User: Here is a 64-residue minibinder and its target, a secondary thiamine-phosphate synthase enzyme.

Target: MKTHTEYLYFHTKKKREYIRITDTVEEIVRRSEVREGMVLVSAMHITAGVYVNDAESGLIDDIDQWLESLTPYGAYPRVQWPPPGETGPVTATSAPYRHHETGEDNGDSHLKSMLVHHQVIVPITEGRLDLGTWQQVYYAEFDGQRRKRIVVKVMGA

Starting binder: GESRIGRPLRNEDGSLVVRIYDEDGEYVEVPSPNPPPPWAADDSEEFIEATWRIIEDYIDEVEQ

Structure prediction before any mutation:
């Protein structure tokens, strides 16, 4: 069984970016000389993620808007229950993230990374990433303009 | 492009080159003037910092 490890370094210009890394992961797989196995692509930060989806730019805009609608910057919808002993509708109001009580402003970034998750595993067949036609590997930055790394670990025969 | 991916590559002679990719997959290779010692593992603080200095110096140059 062979293993091969490389790290990719990201210092994005924008707070949120989606960067296609398929070709770079493929280069790492080729360097590993693994023919049959798997590659783990894993973000080493709790405010970044790795996902597989389509590279179409309109879809990337949709993904960004979708994540932002669920976990808006600065504040998010919080459920408000009726006071104890009262009946009434359960409502939602916008409120600051509790994480910001630490002095941070990245509460949404933590949630976005949890929704996207930090890692993917891609099969390796005949020395190549075994991806469907429309599958691309993306690094998702949610709290950019700082030092971030991902680990690419190849395992197999 | 604006996005940067840095990939450190240690040559057989101990030299360090960082490939810095754009979003189209094109890259430049930036050599380290002061590569870490051969025994510095890829996950060592010394190697990581050497890689970051190359990347950040490059970003600063192209954004000037």
């Amino acid at each position: 069984m062979k293993t091969h490890t490389e790290y990719l370094y990201f210092h994005t210009k924008k707070k949120r970016e989606y960067i296609r890394i398929t070709d770079t992961v493929e280069e790492i797989v080729r360097r590993s000389e693994v023919r049959e196995g798997m590659v783990l692509v894993s973000a080493m930060h709790i405010t970044a993620g790795v996902y597989v989806n389509d590279a179409e730019s309109g879809l990337i805009d949709d993904i960004d808007q979708w994540l932002e609608s669920l976990t808006p910057y600065g504040a998010y919808p919080r459920v408000q229950w009726p006071p104890p002993g009262e009946t009434g509708p359960v409502t939602a109001t916008s409120a600051p993230y509790r994480h910001h009580e630490t002095g941070e402003d990245n509460g949404d970034s933590h949630l976005k990374s949890m929704l996207v998750h930090h890692q993917v595993i891609v099969p390796i067949t005949e020395g190549r990433l075994d991806l469907g036609t429309w599958q691309q590997v993306y690094y998702a930055e949610f709290d950019g303009q700082r030092r971030k790394r991902i680990v690419v670990k190849v395992m197999g025969a | 492009g604006e996005s940067r991916i840095g990939r450190p590559l240690r040559n057989e002679d101990g030299s360090l080159v960082v490939r810095i990719y754009d979003e189209d997959g094109e890259y430049v290779e930036v050599p380290s003037p002061n590569p870490p010692p051969p025994w510095a593992a890829d996950d060592s603080e010394e190697f990581i910092e050497a890689t970051w200095r190359i990347i950040e110096d490059y970003i600063d140059e192209v954004e000037q």

How does the binder sit?

Expert: Its first strand runs alongside a target strand, with a backbone hydrogen bond from binder G6 to target Y9. Its second strand reaches the target's helical T24 and E27, while its helix covers target Y9, H11 and R147 to R149. All structures and outcomes here come from computation, not experiment.

User: The first candidate changes the binder's helix: E to H at position 56 and I to T at position 59. Both original residues touch target H11, and E56 also forms a salt bridge with target R147. Should this pair be avoided?

Expert: Yes, predicted binding falls far below the starting design's. No reliable complex emerges. Losing the acid and shrinking a hydrophobic side chain could each contribute.

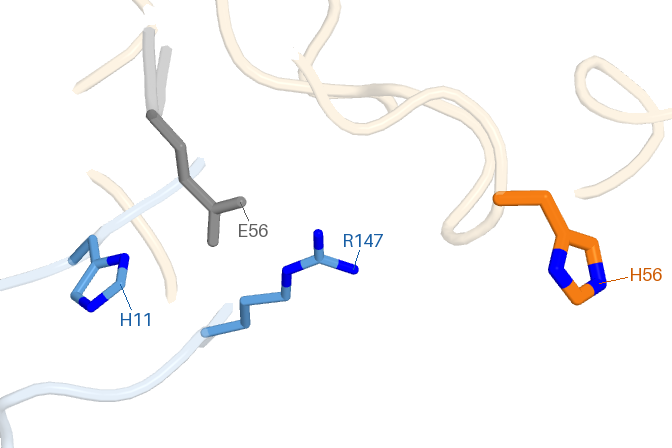
E to H at position 56 near target H11 and R147, overlaid on the earlier pose, with the old side chain gray, the new one orange and target residues blue. These views use one predicted model apiece and draw its polar contacts as dashes; the description keeps to bonds found in a majority of the models.

User: Next are R to L at position 4 and W to E at position 52. In the first strand, R4 grazes target Y9, F10 and H11; in the helix, W52 rests against target Y9, F10, R147 and K148. What consequence does this have?

Expert: Predicted binding becomes much weaker, and the placement is uncertain. I suspect the loss of tryptophan's broad ring, though neither mutation is isolated.

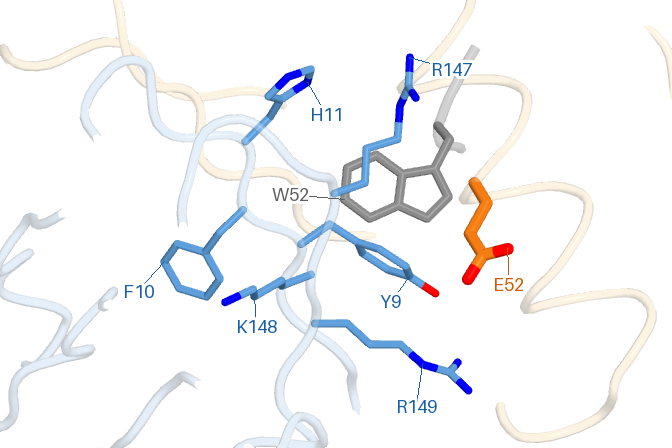
W to E at position 52, with target Y9, F10, H11 and R147 to R149.

User: Quick check on P to Y at position 8 with E to D at position 56: gain, loss or wash? The first strand's P8 lies against target Y9, and E56 engages target H11 and R147.

Expert: A large predicted loss, with no dependable binding geometry. Tyrosine may crowd the proline's spot, or the shorter acid may reach poorly.

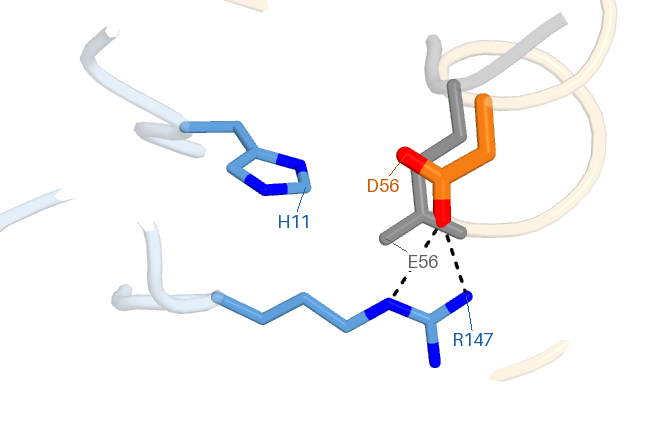
E to D at position 56, with target H11 and R147.

User: Rank L to A at position 9 plus T to E at position 51 against the running best. Strand residue L9 brushes target E6 and R31, and helix residue T51 touches target Y9.

Expert: The running best, still the starting design, is predicted to bind far more strongly. The candidate finds no clear placement. A charge against the target's aromatic ring may be costly, as may trimming the leucine.

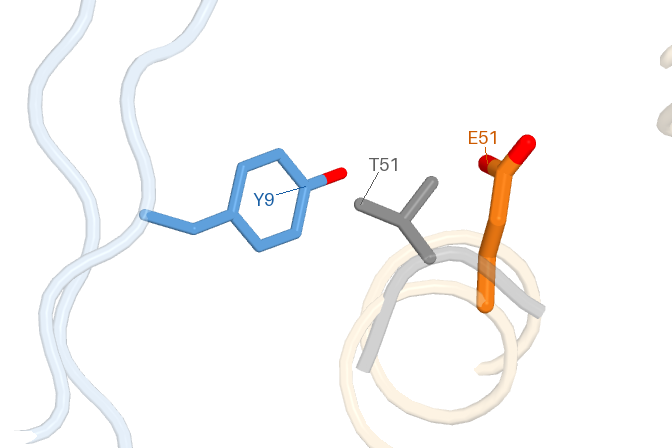
T to E at position 51 near target Y9, overlaid on the earlier pose.

User: Assume P to Q at position 8 and R to E at position 19. P8 contacts target Y9, and the second strand's R19 pairs with target E27. Is binding predicted to drop?

Expert: Yes, steeply, and the model cannot settle on a complex. The charge reversal could turn attraction to target E27 into repulsion, but the proline is gone too.

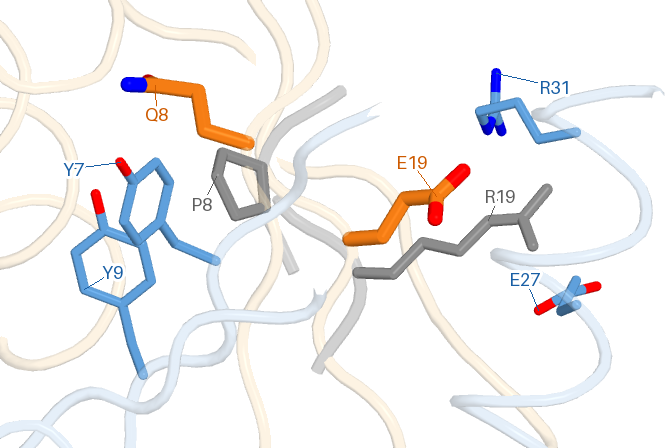
P to Q at position 8 and R to E at position 19, with target Y7, Y9, E27 and R31.

User: Near the binder's ends, E2 touches target K13 and E63 just reaches it. Should E to G at position 2 with E to Q at position 63 be avoided?

Expert: Yes, predicted binding drops sharply, leaving no trustworthy pose. Removing acids near a lysine may weaken attraction, though such light contacts hardly explain the size.

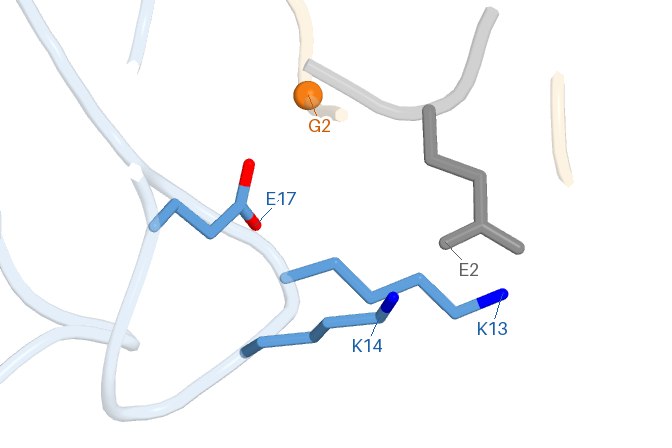
E to G at position 2 near target K13, K14 and E17, overlaid on the earlier pose.

User: In the helix, I48 leans on target R149, and W52 spans target Y9, F10, R147 and K148. What follows from I to D at position 48 with W to Y at position 52?

Expert: Much weaker predicted binding. D48 gains a salt bridge to target R149 and a hydrogen bond to target Y9, but Y52 misses target F10. Elsewhere, binder S3 and R10 gain contacts, while binder E2, R19 and D43 lose theirs. The new polar bonds apparently cannot replace what is lost.

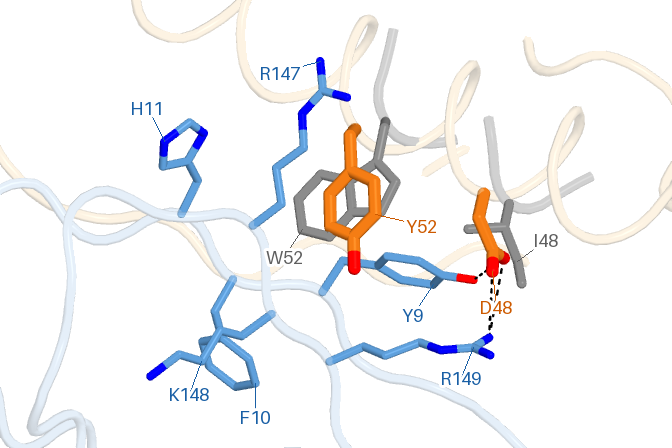
I to D at position 48 and W to Y at position 52, with target Y9, F10, H11 and R147 to R149.

User: Gain, loss or wash for I to D at position 48 with E to L at position 49? I48 touches target R149, and its helix neighbor E49 pairs with target R147.

Expert: A heavy predicted loss, without a credible pose. Both candidates carrying D48 fare badly, suggesting a hydrophobic residue suits that spot, though each has another mutation.

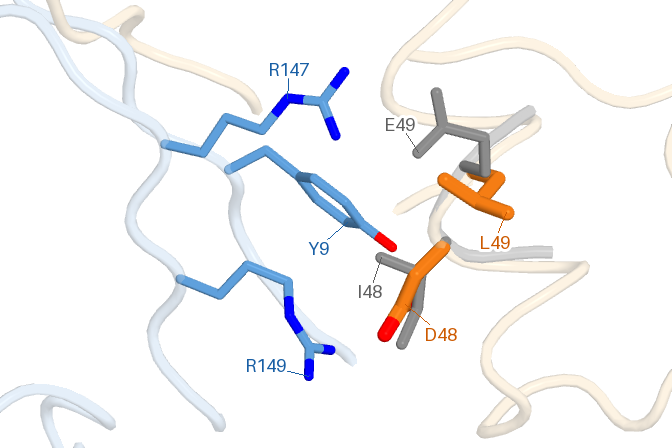
I to D at position 48 and E to L at position 49 near target Y9, R147 and R149, overlaid on the earlier pose.

User: How does E to D at position 56 alone rank against the running best? E56 rests on and hydrogen-bonds to target H11, and pairs with target R147.

Expert: The candidate is predicted to bind more strongly and becomes the running best. D56 keeps the hydrogen bond and salt bridge but no longer rests on H11, and binder E2 leaves target K13. The contacts do not explain the gain. It does implicate Y8 in the earlier paired loss.

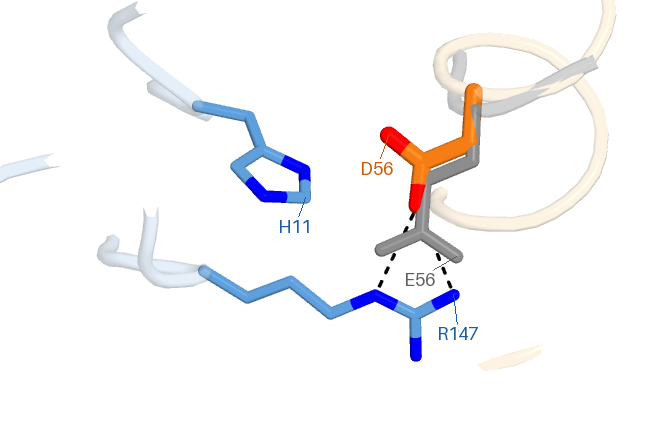
E to D at position 56, with target H11 and R147.

User: Assume R to N at position 19 and D to S at position 56. R19 pairs with target E27, and D56 bonds to target H11 and R147. Does predicted binding drop?

Expert: Yes, greatly. N19 has no lasting target contact, S56 only hydrogen-bonds to target R147, and binder Y21 loses target T24 and E27. Giving up the charge pairs is a likely cause.

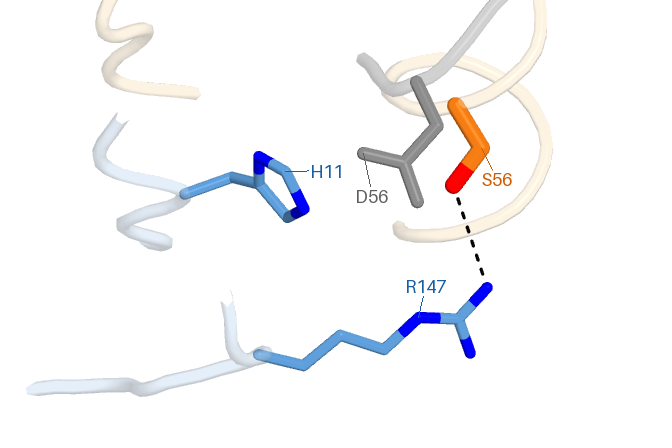
D to S at position 56, with target H11 and R147.

User: In the running best, E63 at the helix's end lies against target K13. Should E to I at position 63 be avoided?

Expert: Yes, predicted binding collapses and the docking becomes unreliable. This mutation stands alone, and the earlier glutamine also removed the charge, so an acid near target K13 may matter.

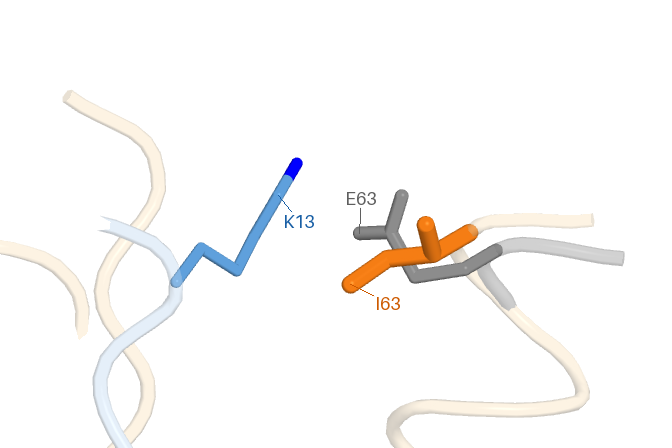
E to I at position 63, with target K13.

User: What consequence do E to W at position 49 and I to M at position 59 have? E49 pairs with target R147, and I59 now skims target K13.

Expert: Essentially none; predicted binding is about level, so neither is kept. W49 lies against target R147, M59 makes no steady contact, and binder W52 trades target K148 for H11. A ring against arginine may compensate for the salt bridge.

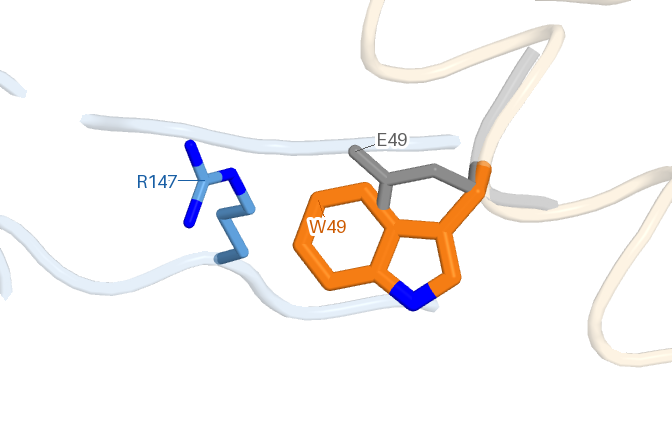
E to W at position 49, with target R147.

User: In the first strand, R7 pairs with target E6 and E27 and touches target L8, close to the like-charged target R31. R to L at position 7: gain, loss or wash?

Expert: A predicted loss. L7 retains only the contact with target L8, probably too little to replace the salt bridges.

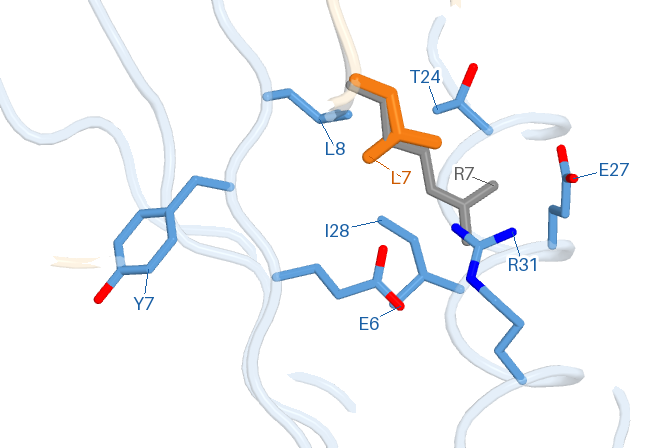
R to L at position 7, with target E6, Y7, L8, T24, E27, I28 and R31.

User: Rank R to Y at position 4 plus A to L at position 40 against the running best. R4 grazes target Y9 and F10; the loop residue A40 has no regular target contact.

Expert: The candidate appears stronger in the predictions, and both mutations carry forward. Y4 makes a backbone hydrogen bond with target H11, and binder E23 reaches target K13. L40 stays clear of the target. Longer strand pairing is a plausible reason, although an indirect effect of L40 remains possible.

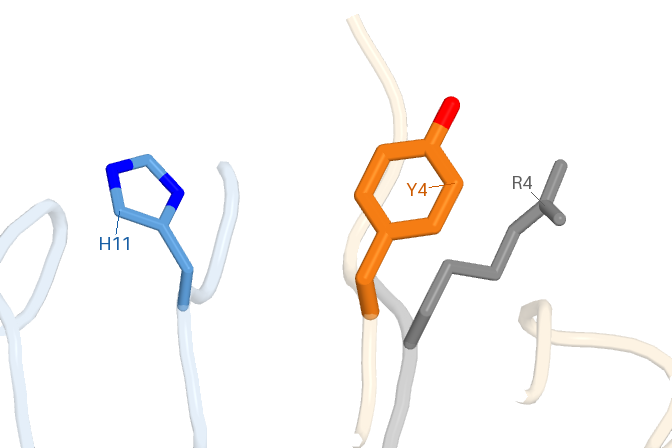
R to Y at position 4, with target H11.

User: Assume S to Y at position 3 and D to E at position 56. The first strand's S3 touches target T12 and hydrogen-bonds to target E17 and K13's backbone; D56 pairs with target R147. Is binding predicted to drop?

Expert: No, it is predicted to rise, making this the running best. Y3 spreads over target T12, E17 and I19, and E56 keeps the salt bridge. Binder G1 bonds to target K13 as binder E23 lets go, and binder Y4 and I59 settle against target H11. Since aspartate previously beat glutamate at 56, the ring's coverage is the likelier cause, though it is not isolated.

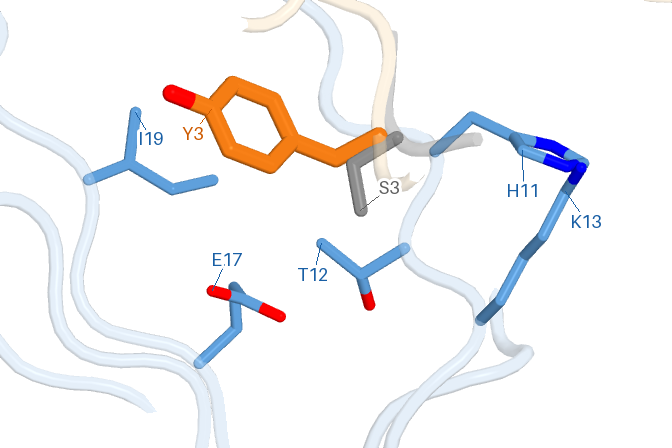
S to Y at position 3, with target H11, T12, K13, E17 and I19.

User: Should R to W at position 7 be avoided? R7 still pairs with target E6 and E27 and touches target L8.

Expert: Not necessarily; predicted binding is about unchanged, and R7 stays. W7 hydrogen-bonds to target E6 and covers it along with target L8, T24, E27, I28 and R31. Binder I5 gains target I19, while binder R10 and Y21 lose contacts. Broad coverage may offset the missing salt bridges, as the smaller leucine could not.

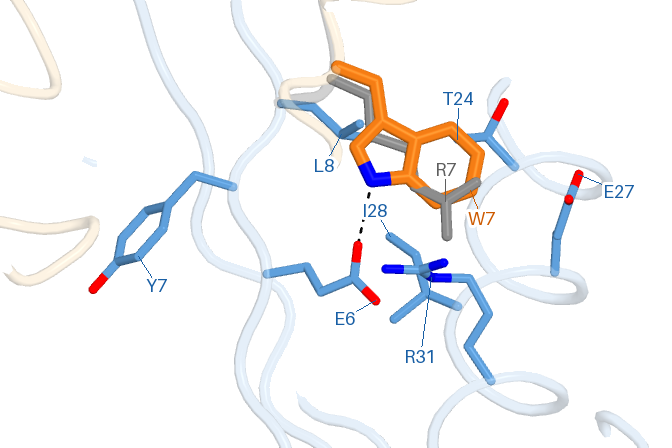
R to W at position 7, with target E6, Y7, L8, T24, E27, I28 and R31.

User: Which design is best overall, and what does this target want?

Expert: The best carries Y3, Y4 and L40, with position 56 back to E. Its modelled interface is confident, and its predicted binding far exceeds the starting design's.

Final binder: GEYYIGRPLRNEDGSLVVRIYDEDGEYVEVPSPNPPPPWLADDSEEFIEATWRIIEDYIDEVEQ

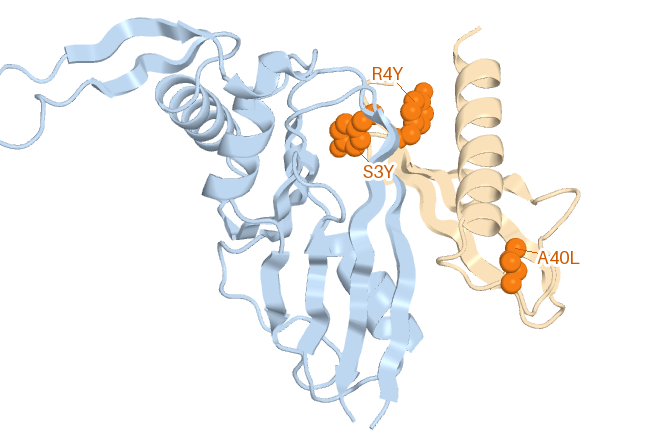
The final complex, target pale blue and binder pale orange, with side chains that differ from the start as orange spheres.

The predictions favor a binder strand paired with target Y9 and H11, with tyrosines at positions 3 and 4 and I5 against target L8 and F10. They favor keeping binder P8, T51, W52 and I55 around target Y9, and I48 against target R149.

Around that patch, they favor complementary charges: binder R7 and R19 facing target E27, either acid at 56 facing target R147, and E63 near target K13. Tryptophan appears tolerated at 7 and, alongside M59, at 49.

They disfavor leucine at 7 and isoleucine at 63. On less certain evidence from paired mutations, they also disfavor replacing P8 or W52, placing acids at 48 or 51, and removing the charges at 19 or 56.